Engineer: One loop lysine on this target, Kelch like family member 6 from Tetrapoda, sits ringed by side chains from both helices of an 85-residue minibinder.

The target sequence is MLMAGQRGIWTMGDMVEKSLEEPLAPPTDEPSQKTGDLVEILNEDKAKFDDTGLSLILQNGLETLRVENALTDVILCVDIQEFSCHRVVLAAASNYFRAMFCNDLKEKYEKRIIIKGVDAETMHTLLDYTYTSKALITKQNVQRVLEAANLFQVSC

The starting binder is NEREELEREFAQAMSLYKFALRLYDALESQYEAREESAEEEGGGSEEDEEEIEEYEEALERLDKFLEKMQAKMQKMAEEMAKLAQ

Predicted starting complex, target first:
């Protein structure tokens, strides 16, 4: 049923539009009056604070570091293209890279790693997704993106 | 051991399935917007028909992938239940 018949299935577009609205400085501003939203009172002397915006701040910082080629420690070589990345980000997002970097294997220490089984455009899309939660998906690339996500065992 | 390995495989399959669902939803939204745009412009051009068909083919491939993954996960769940006995 439900979504209905025809044209009414846009929740994706609506969510994207809302997520593009910048949270003004206010994640800190809004909550001091909402003790139930971001602060949980645990007992007489303790409260639990949950900053739901911190993960996005960290993710944006990691993307900035990638763009600036700062603190990068691995180069993925796909066809003739090279992608400078952070091992820790790759390992956190992918069981393929976790296995490669977190075991006592020689590849753990190699600066340049040749990647096969994926083309450069698709690797670029997956890296953008890993670092930004966003991927440009088209009717032409969707199957290749899915196949690459399967190959790298992306943790979604 | 055998059960723990199967549990890891199931979790990875579930993660991929959820990712494929999100790709399906994104592509379906693009498809719906393309259909609506074509209808507003009078529709029926050869280019409109070709693009719409490409969306339909891509969605069909994703739907088949989702069905196959769902069946695979069901078999894994049944096997895990047997190993728990």
């Amino acid at each position: 049923m439900l979504m209905a018949g025809q044209r009414g299935i846009w929740t994706m577009g609506d969510m994207v539009e809302k997520s593009l609205e910048e949270p003004l400085a206010p994640p800190t501003d809004e909550p001091s009056q909402k003790t139930g939203d971001l602060v949980e009172i645990l007992n007489e002397d303790k409260a639990k604070f949950d900053d739901t915006g911190l993960s996005l701040i960290l993710q944006n910082g990691l993307e900035t570091l990638r763009v600036e080629n700062a603190l990068t420690d691995v180069i993925l070589c796909v066809d003739i293209q090279e992608f400078s990345c952070h091992r820790v980000v790759l390992a956190a997002a992918s069981n393929y890279f976790r296995a490669m970097f977190c075991n006592d294997l020689k590849e753990k220490y190699e600066k340049r790693i040749i990647i096969k089984g994926v083309d450069a455009e698709t690797m670029h899309t997956l890296l953008d997704y890993t670092y930004t939660s966003k991927a440009l998906i088209t009717k032409q690339n969707v199957q290749r993106v899915l196949e690459a996500a399967n190959l790298f065992q992306v943790s979604c | 051991n055998e059960r723990e390995e199967l549990e890891r495989e199931f979790a990875q399959a579930m993660s991929l399935y959820k990712f494929a669902l999100r790709l399906y939803d994104a592509l379906e939204s693009q498809y719906e917007a393309r259909e609506e745009s074509a209808e507003e412009e009078g529709g029926g051009s050869e280019e409109d028909e070709e693009e719409i068909e490409e969306y339909e083919e891509a969605l069909e491939r994703l739907d088949k992938f989702l069905e196959k993954m769902q069946a695979k996960m069901q078999k894994m769940a049944e096997e895990m239940a047997k190993l728990a006995q």

Analyst: That is the target's Lys139, beside a helix presenting nonpolar Val142, Val145, Leu146 and Ala149. Every structure and outcome here is predicted rather than measured. Each round mutates the template, meaning the best binder so far.

Engineer: What comes of leucine 16 to tyrosine with glutamine 30 to tyrosine?

Analyst: The pair ranks far worse. Binder Leu16 rests against target Leu146, Ala149 and Asn150, while Gln30 hydrogen-bonds to the backbone of target Ile137. The variant cannot be placed reliably, so crowding by either ring is only a guess.

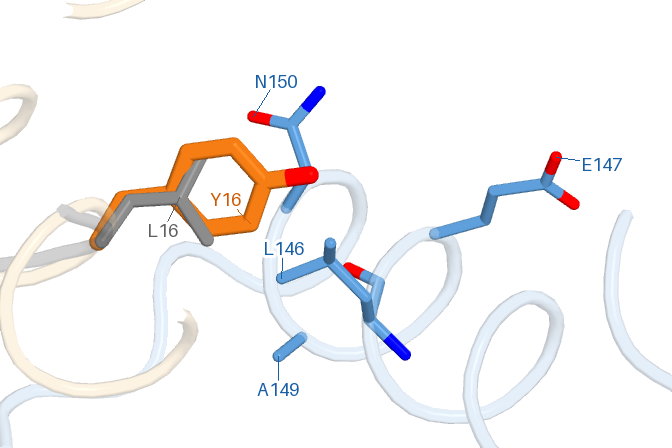
Leucine 16 to tyrosine is overlaid on the earlier pose, old side chain gray and new orange, with target Leu146, Ala149 and Asn150 in blue. Throughout, dashed lines are the polar contacts of just the one model drawn; the text counts only contacts that most of the models share.

Engineer: And glutamine 12 to arginine with glutamate 54 to asparagine?

Analyst: That ranks worse, so the template stays. Arg12 reaches the backbone of target Asn150, but position 54 trades its salt bridge to target Lys139 for a hydrogen bond. The binder shifts, and its Ser15 loses its bonds to the target backbone. Either loss could matter.

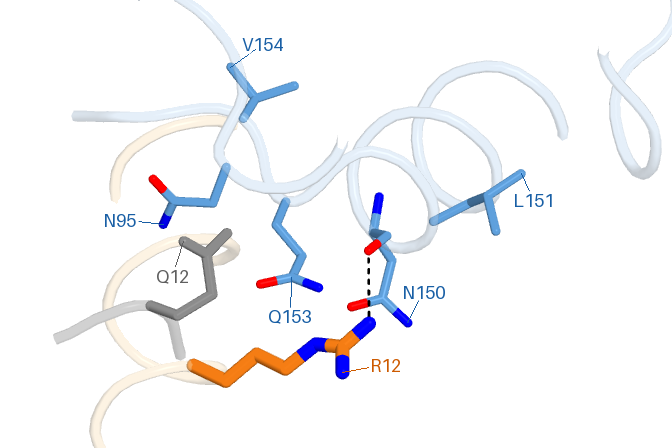
Glutamine 12 to arginine appears with target Asn95, Asn150 and Gln153.

Engineer: How about glutamate 28 to methionine and glutamine 70 to glutamate?

Analyst: This ranks better and becomes the template. Neither position holds a steady target contact before or after. The pose moves and binder Leu16 leaves target Leu146, but the contacts don't explain the gain.

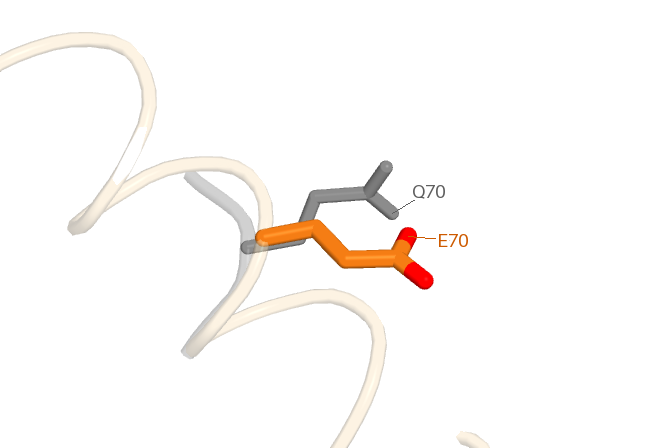
Glutamine 70 to glutamate has no target residue near enough to draw.

Engineer: Arginine 22 to asparagine, with alanine 58 to asparagine?

Analyst: By the model, binding is more likely, and both carry forward. Ala58 only grazes the target, whereas Asn58 meets target Val142 and hydrogen-bonds to the Lys139 backbone. Position 22 gives up its bond to target Tyr129, and binder Glu51 its salt bridge. The longer reach at 58 may outweigh those losses.

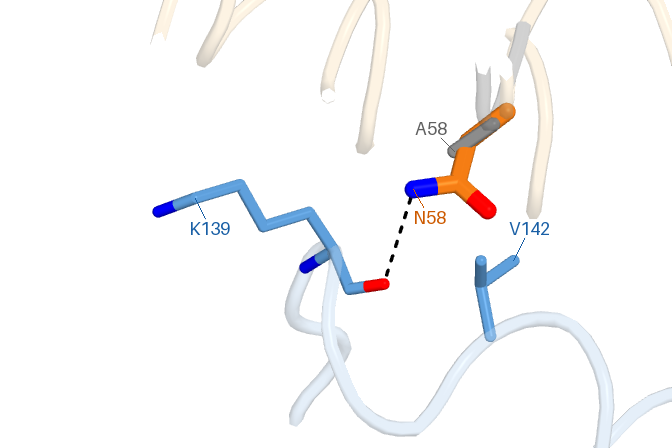
Alanine 58 to asparagine is shown beside target Lys139 and Val142.

Engineer: What if we return asparagine 22 to arginine and change glutamate 51 to aspartate?

Analyst: The ranking is about level, and neither is kept. Asp51 forms a salt bridge with target Lys139, while Arg22 finds no lasting partner, suggesting position 22 contributes little here.

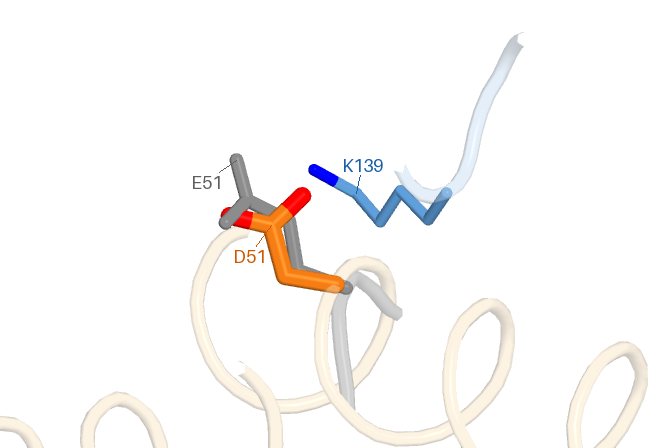
Glutamate 51 to aspartate is drawn with target Lys139.

Engineer: Asparagine 22 to lysine, plus leucine 23 to methionine?

Analyst: They rank about the same, leaving the template unchanged. Lys22 makes no steady contact. Met23 keeps leucine's contacts with target Ile137, Val142 and Leu146 and adds Val145, so this patch seems to accept either greasy chain.

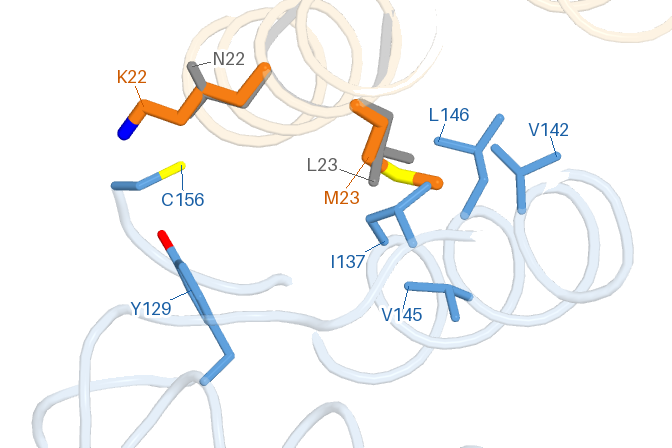
Leucine 23 to methionine and asparagine 22 to lysine appear with target Ile137, Val142, Val145 and Leu146.

Engineer: What about phenylalanine 19 to glycine with glutamate 51 to aspartate?

Analyst: The model makes that far less likely to bind, and it is dropped. Phe19 lies against target Tyr129, Val145 and Ala149. With glycine those contacts vanish, the binder sits differently, and its Asp51 has no partner. Since aspartate is tolerated in an earlier round, the missing ring is the likely cause.

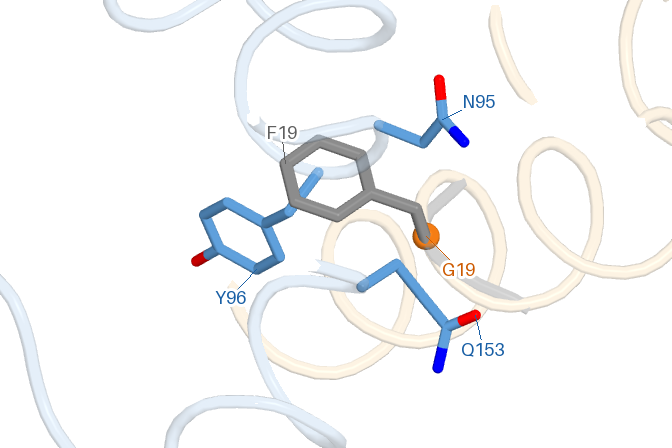
Phenylalanine 19 to glycine is shown in the new pose with target Asn95, Tyr96 and Gln153.

Engineer: Leucine 27 to alanine and leucine 62 to serine?

Analyst: This ranks far worse and is discarded. In the template, Leu27 leans on target Lys139 and Leu62 on target Val142. No dependable pose emerges for the variant. Lost nonpolar bulk is a plausible reason, though the two mutations can't be separated.

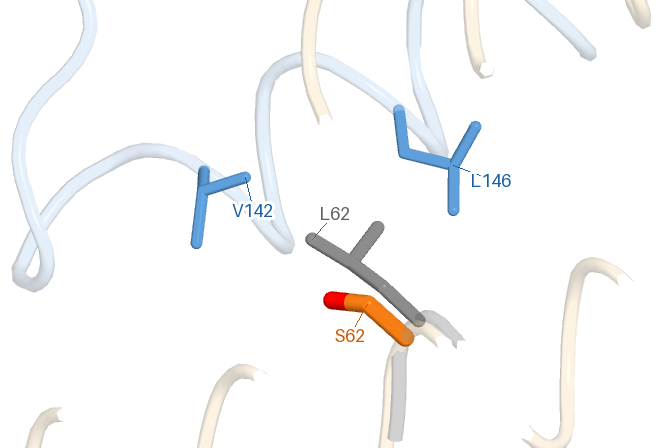
Leucine 62 to serine is overlaid on the earlier pose near target Val142 and Leu146.

Engineer: How do leucine 16 to glutamine and phenylalanine 65 to leucine fare?

Analyst: They rank far worse, so the template holds. Leu65 still reaches target Leu146, but Gln16 loses target Ala149 and only brushes Asn150. A polar amide probably suits that spot poorly, although the smaller residue at 65 may contribute.

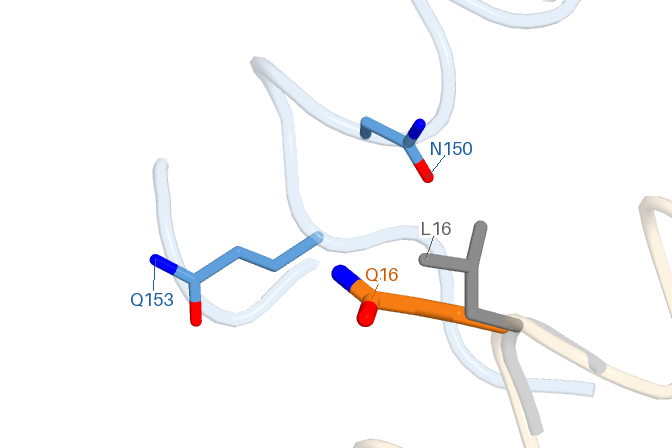
Leucine 16 to glutamine appears with target Asn150 and Gln153.

Engineer: Serine 15 to glutamine, with phenylalanine 19 to leucine?

Analyst: Binding is predicted to be far less likely, and neither stays. The pose shifts, and position 15 loses its hydrogen bond to the backbone of target Cys156. Leu19 retains target Tyr129 but not Val145 or Ala149. Glutamine may be too long, leucine too small, or both.

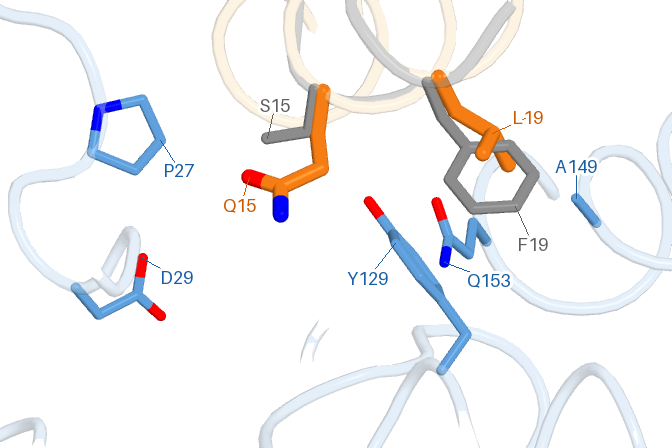
Phenylalanine 19 to leucine and serine 15 to glutamine are drawn with target Tyr129, Ala149 and Gln153.

Engineer: And glutamine 30 to glutamate with phenylalanine 65 to tyrosine?

Analyst: It is roughly a tie, so the template stands. Tyr65 stays on target Leu146 and adds a hydrogen bond to Asn150, while binder Glu30 loses the backbone bond to target Ile137. The effects may cancel.

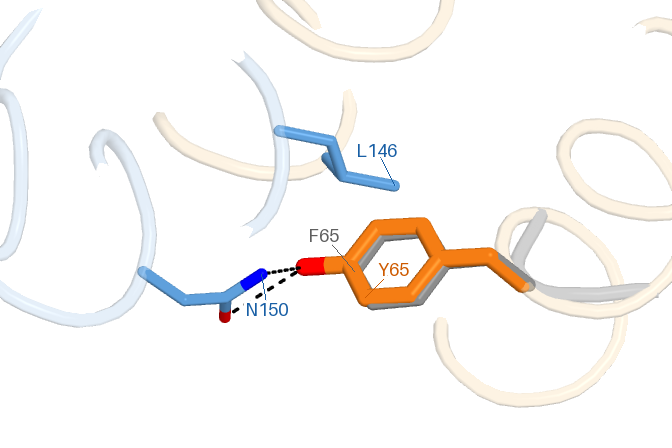
Phenylalanine 65 to tyrosine is shown beside target Leu146 and Asn150.

Engineer: Asparagine 58 to glutamate and alanine 81 to arginine?

Analyst: Together they rank better, giving a new template. Glu58 gives up asparagine's backbone bond but lies along target Lys139 and Val142 and hydrogen-bonds to Gln143. Binder Glu54 gains a salt bridge to that lysine. Arg81 merely skims target Ser19, so the contacts point toward 58, though nothing isolates it.

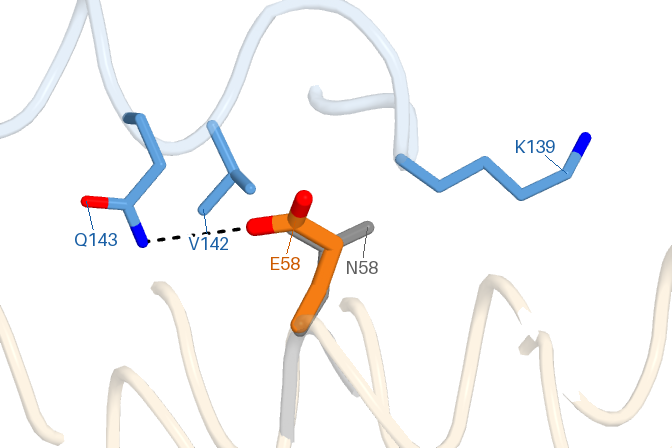
Asparagine 58 to glutamate appears with target Lys139, Val142 and Gln143.

Engineer: What happens with glutamate 60 to tyrosine and leucine 62 to phenylalanine?

Analyst: The variant ranks worse and is set aside. Position 60 stays off the target. Phe62 keeps target Val142 and adds Leu146, but binder Glu58 slips off target Lys139. The larger ring may disturb its neighbors.

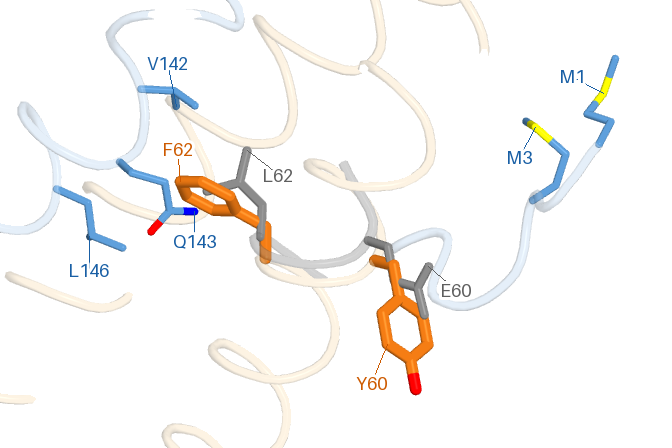
Leucine 62 to phenylalanine and glutamate 60 to tyrosine are drawn with target Val142, Gln143 and Leu146.

Engineer: Phenylalanine 19 to tryptophan, with phenylalanine 65 to alanine?

Analyst: The ranking hardly moves, and neither is adopted. Trp19 keeps the old ring's contacts, reaches target Leu126 and hydrogen-bonds to the Val154 backbone. Binder Ala65 loses target Leu146, so a gain at one site may mask a loss at the other.

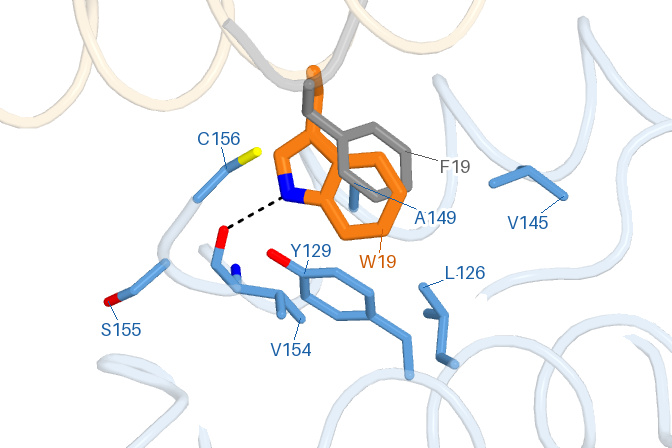
Phenylalanine 19 to tryptophan is shown among target Leu126, Tyr129, Val145, Ala149 and Val154.

Engineer: Glutamate 51 to aspartate and glutamine 74 to arginine?

Analyst: By the model, that is about as likely to bind, and the template remains. The shorter acid preserves the salt bridge to target Lys139. Arg74 loosens glutamine's contact with target Met15, apparently at little cost.

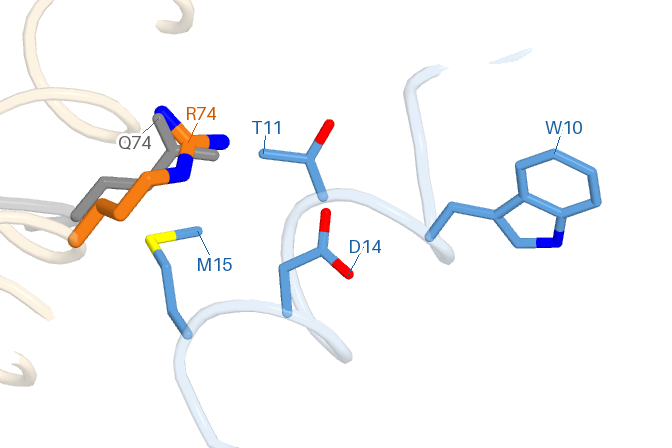
Glutamine 74 to arginine appears with target Asp14 and Met15.

Engineer: How about alanine 11 to lysine with leucine 21 to glutamine?

Analyst: They rank about even and are not kept. Position 11 has no steady contact either way. Gln21 lets go of target Arg7 and Ile9, which suggests leucine's contacts there are dispensable.

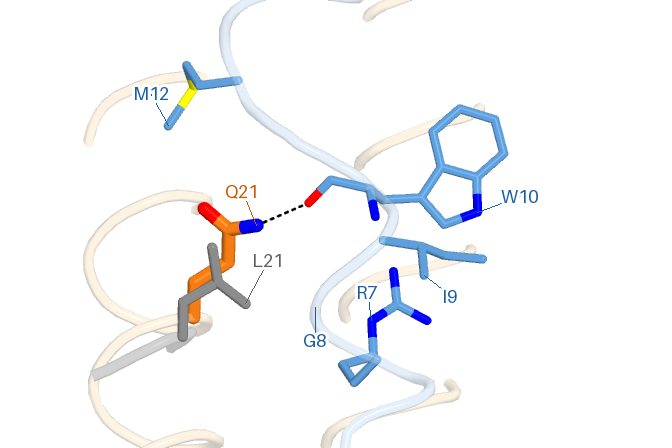
Leucine 21 to glutamine is drawn with target Arg7 and Ile9.

Engineer: And alanine 20 to glutamate with glutamate 67 to alanine?

Analyst: That ranks far worse and is dropped. Position 67 only grazes target Arg7 in either form. Glu20 hydrogen-bonds to target Asn150 but presses against Leu146, and binder Glu58 loses target Lys139 and Gln143. Putting a charge against a nonpolar surface probably costs more than the bond returns.

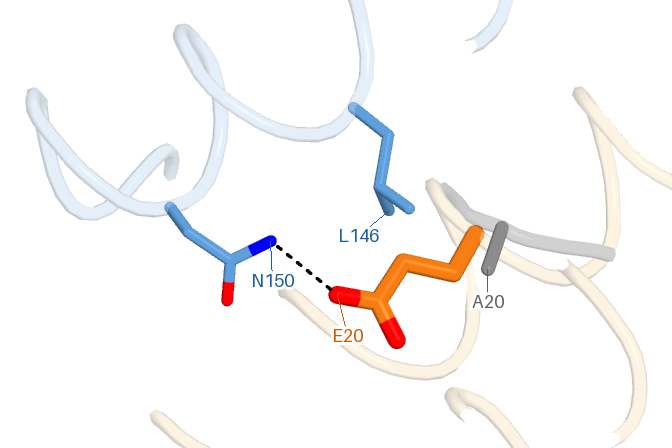
Alanine 20 to glutamate is shown beside target Leu146 and Asn150.

Engineer: Which design is best overall?

Analyst: The template carrying arginine 22 to asparagine, glutamate 28 to methionine, alanine 58 to glutamate, glutamine 70 to glutamate and alanine 81 to arginine. It ranks far better than the start, with a confidently predicted interface in which its Asp63 and Glu70 form salt bridges with target Arg7.

Its sequence is NEREELEREFAQAMSLYKFALNLYDALMSQYEAREESAEEEGGGSEEDEEEIEEYEEELERLDKFLEKMEAKMQKMAEEMRKLAQ

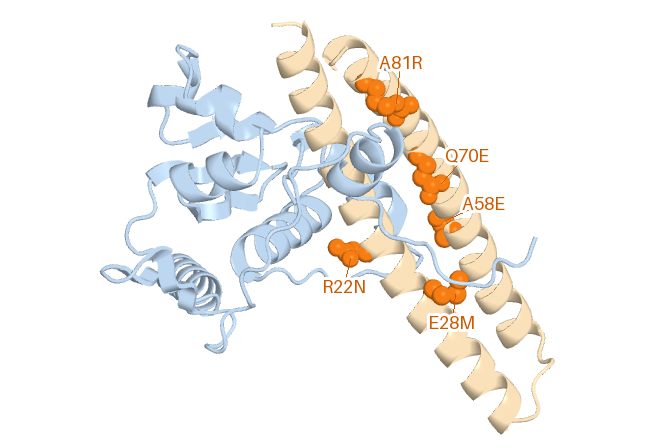
The whole complex shows the target in pale blue and the binder in pale orange, with side chains changed from the start as orange spheres.

Engineer: So what does this target want from a binder?

Analyst: The predictions favor a nonpolar core over the target helix from Val142 to Ala149. On the binder, that means a large aromatic at 19, leucine at 16 and 62, leucine or methionine at 23, and a small residue at 20. Around it they favor binder Ser15 bonding to the target backbone, with binder Leu27 and acids at 51, 54 and 58 surrounding target Lys139. Binder positions 11, 21, 22 and 74 look permissive.

Because the mutations come in pairs, each preference is an inference. The predictions argue against shrinking 19, lengthening 15, trimming 27 and 62 together, enlarging 62, or placing polar groups at 16 or 20, even where a new hydrogen bond forms.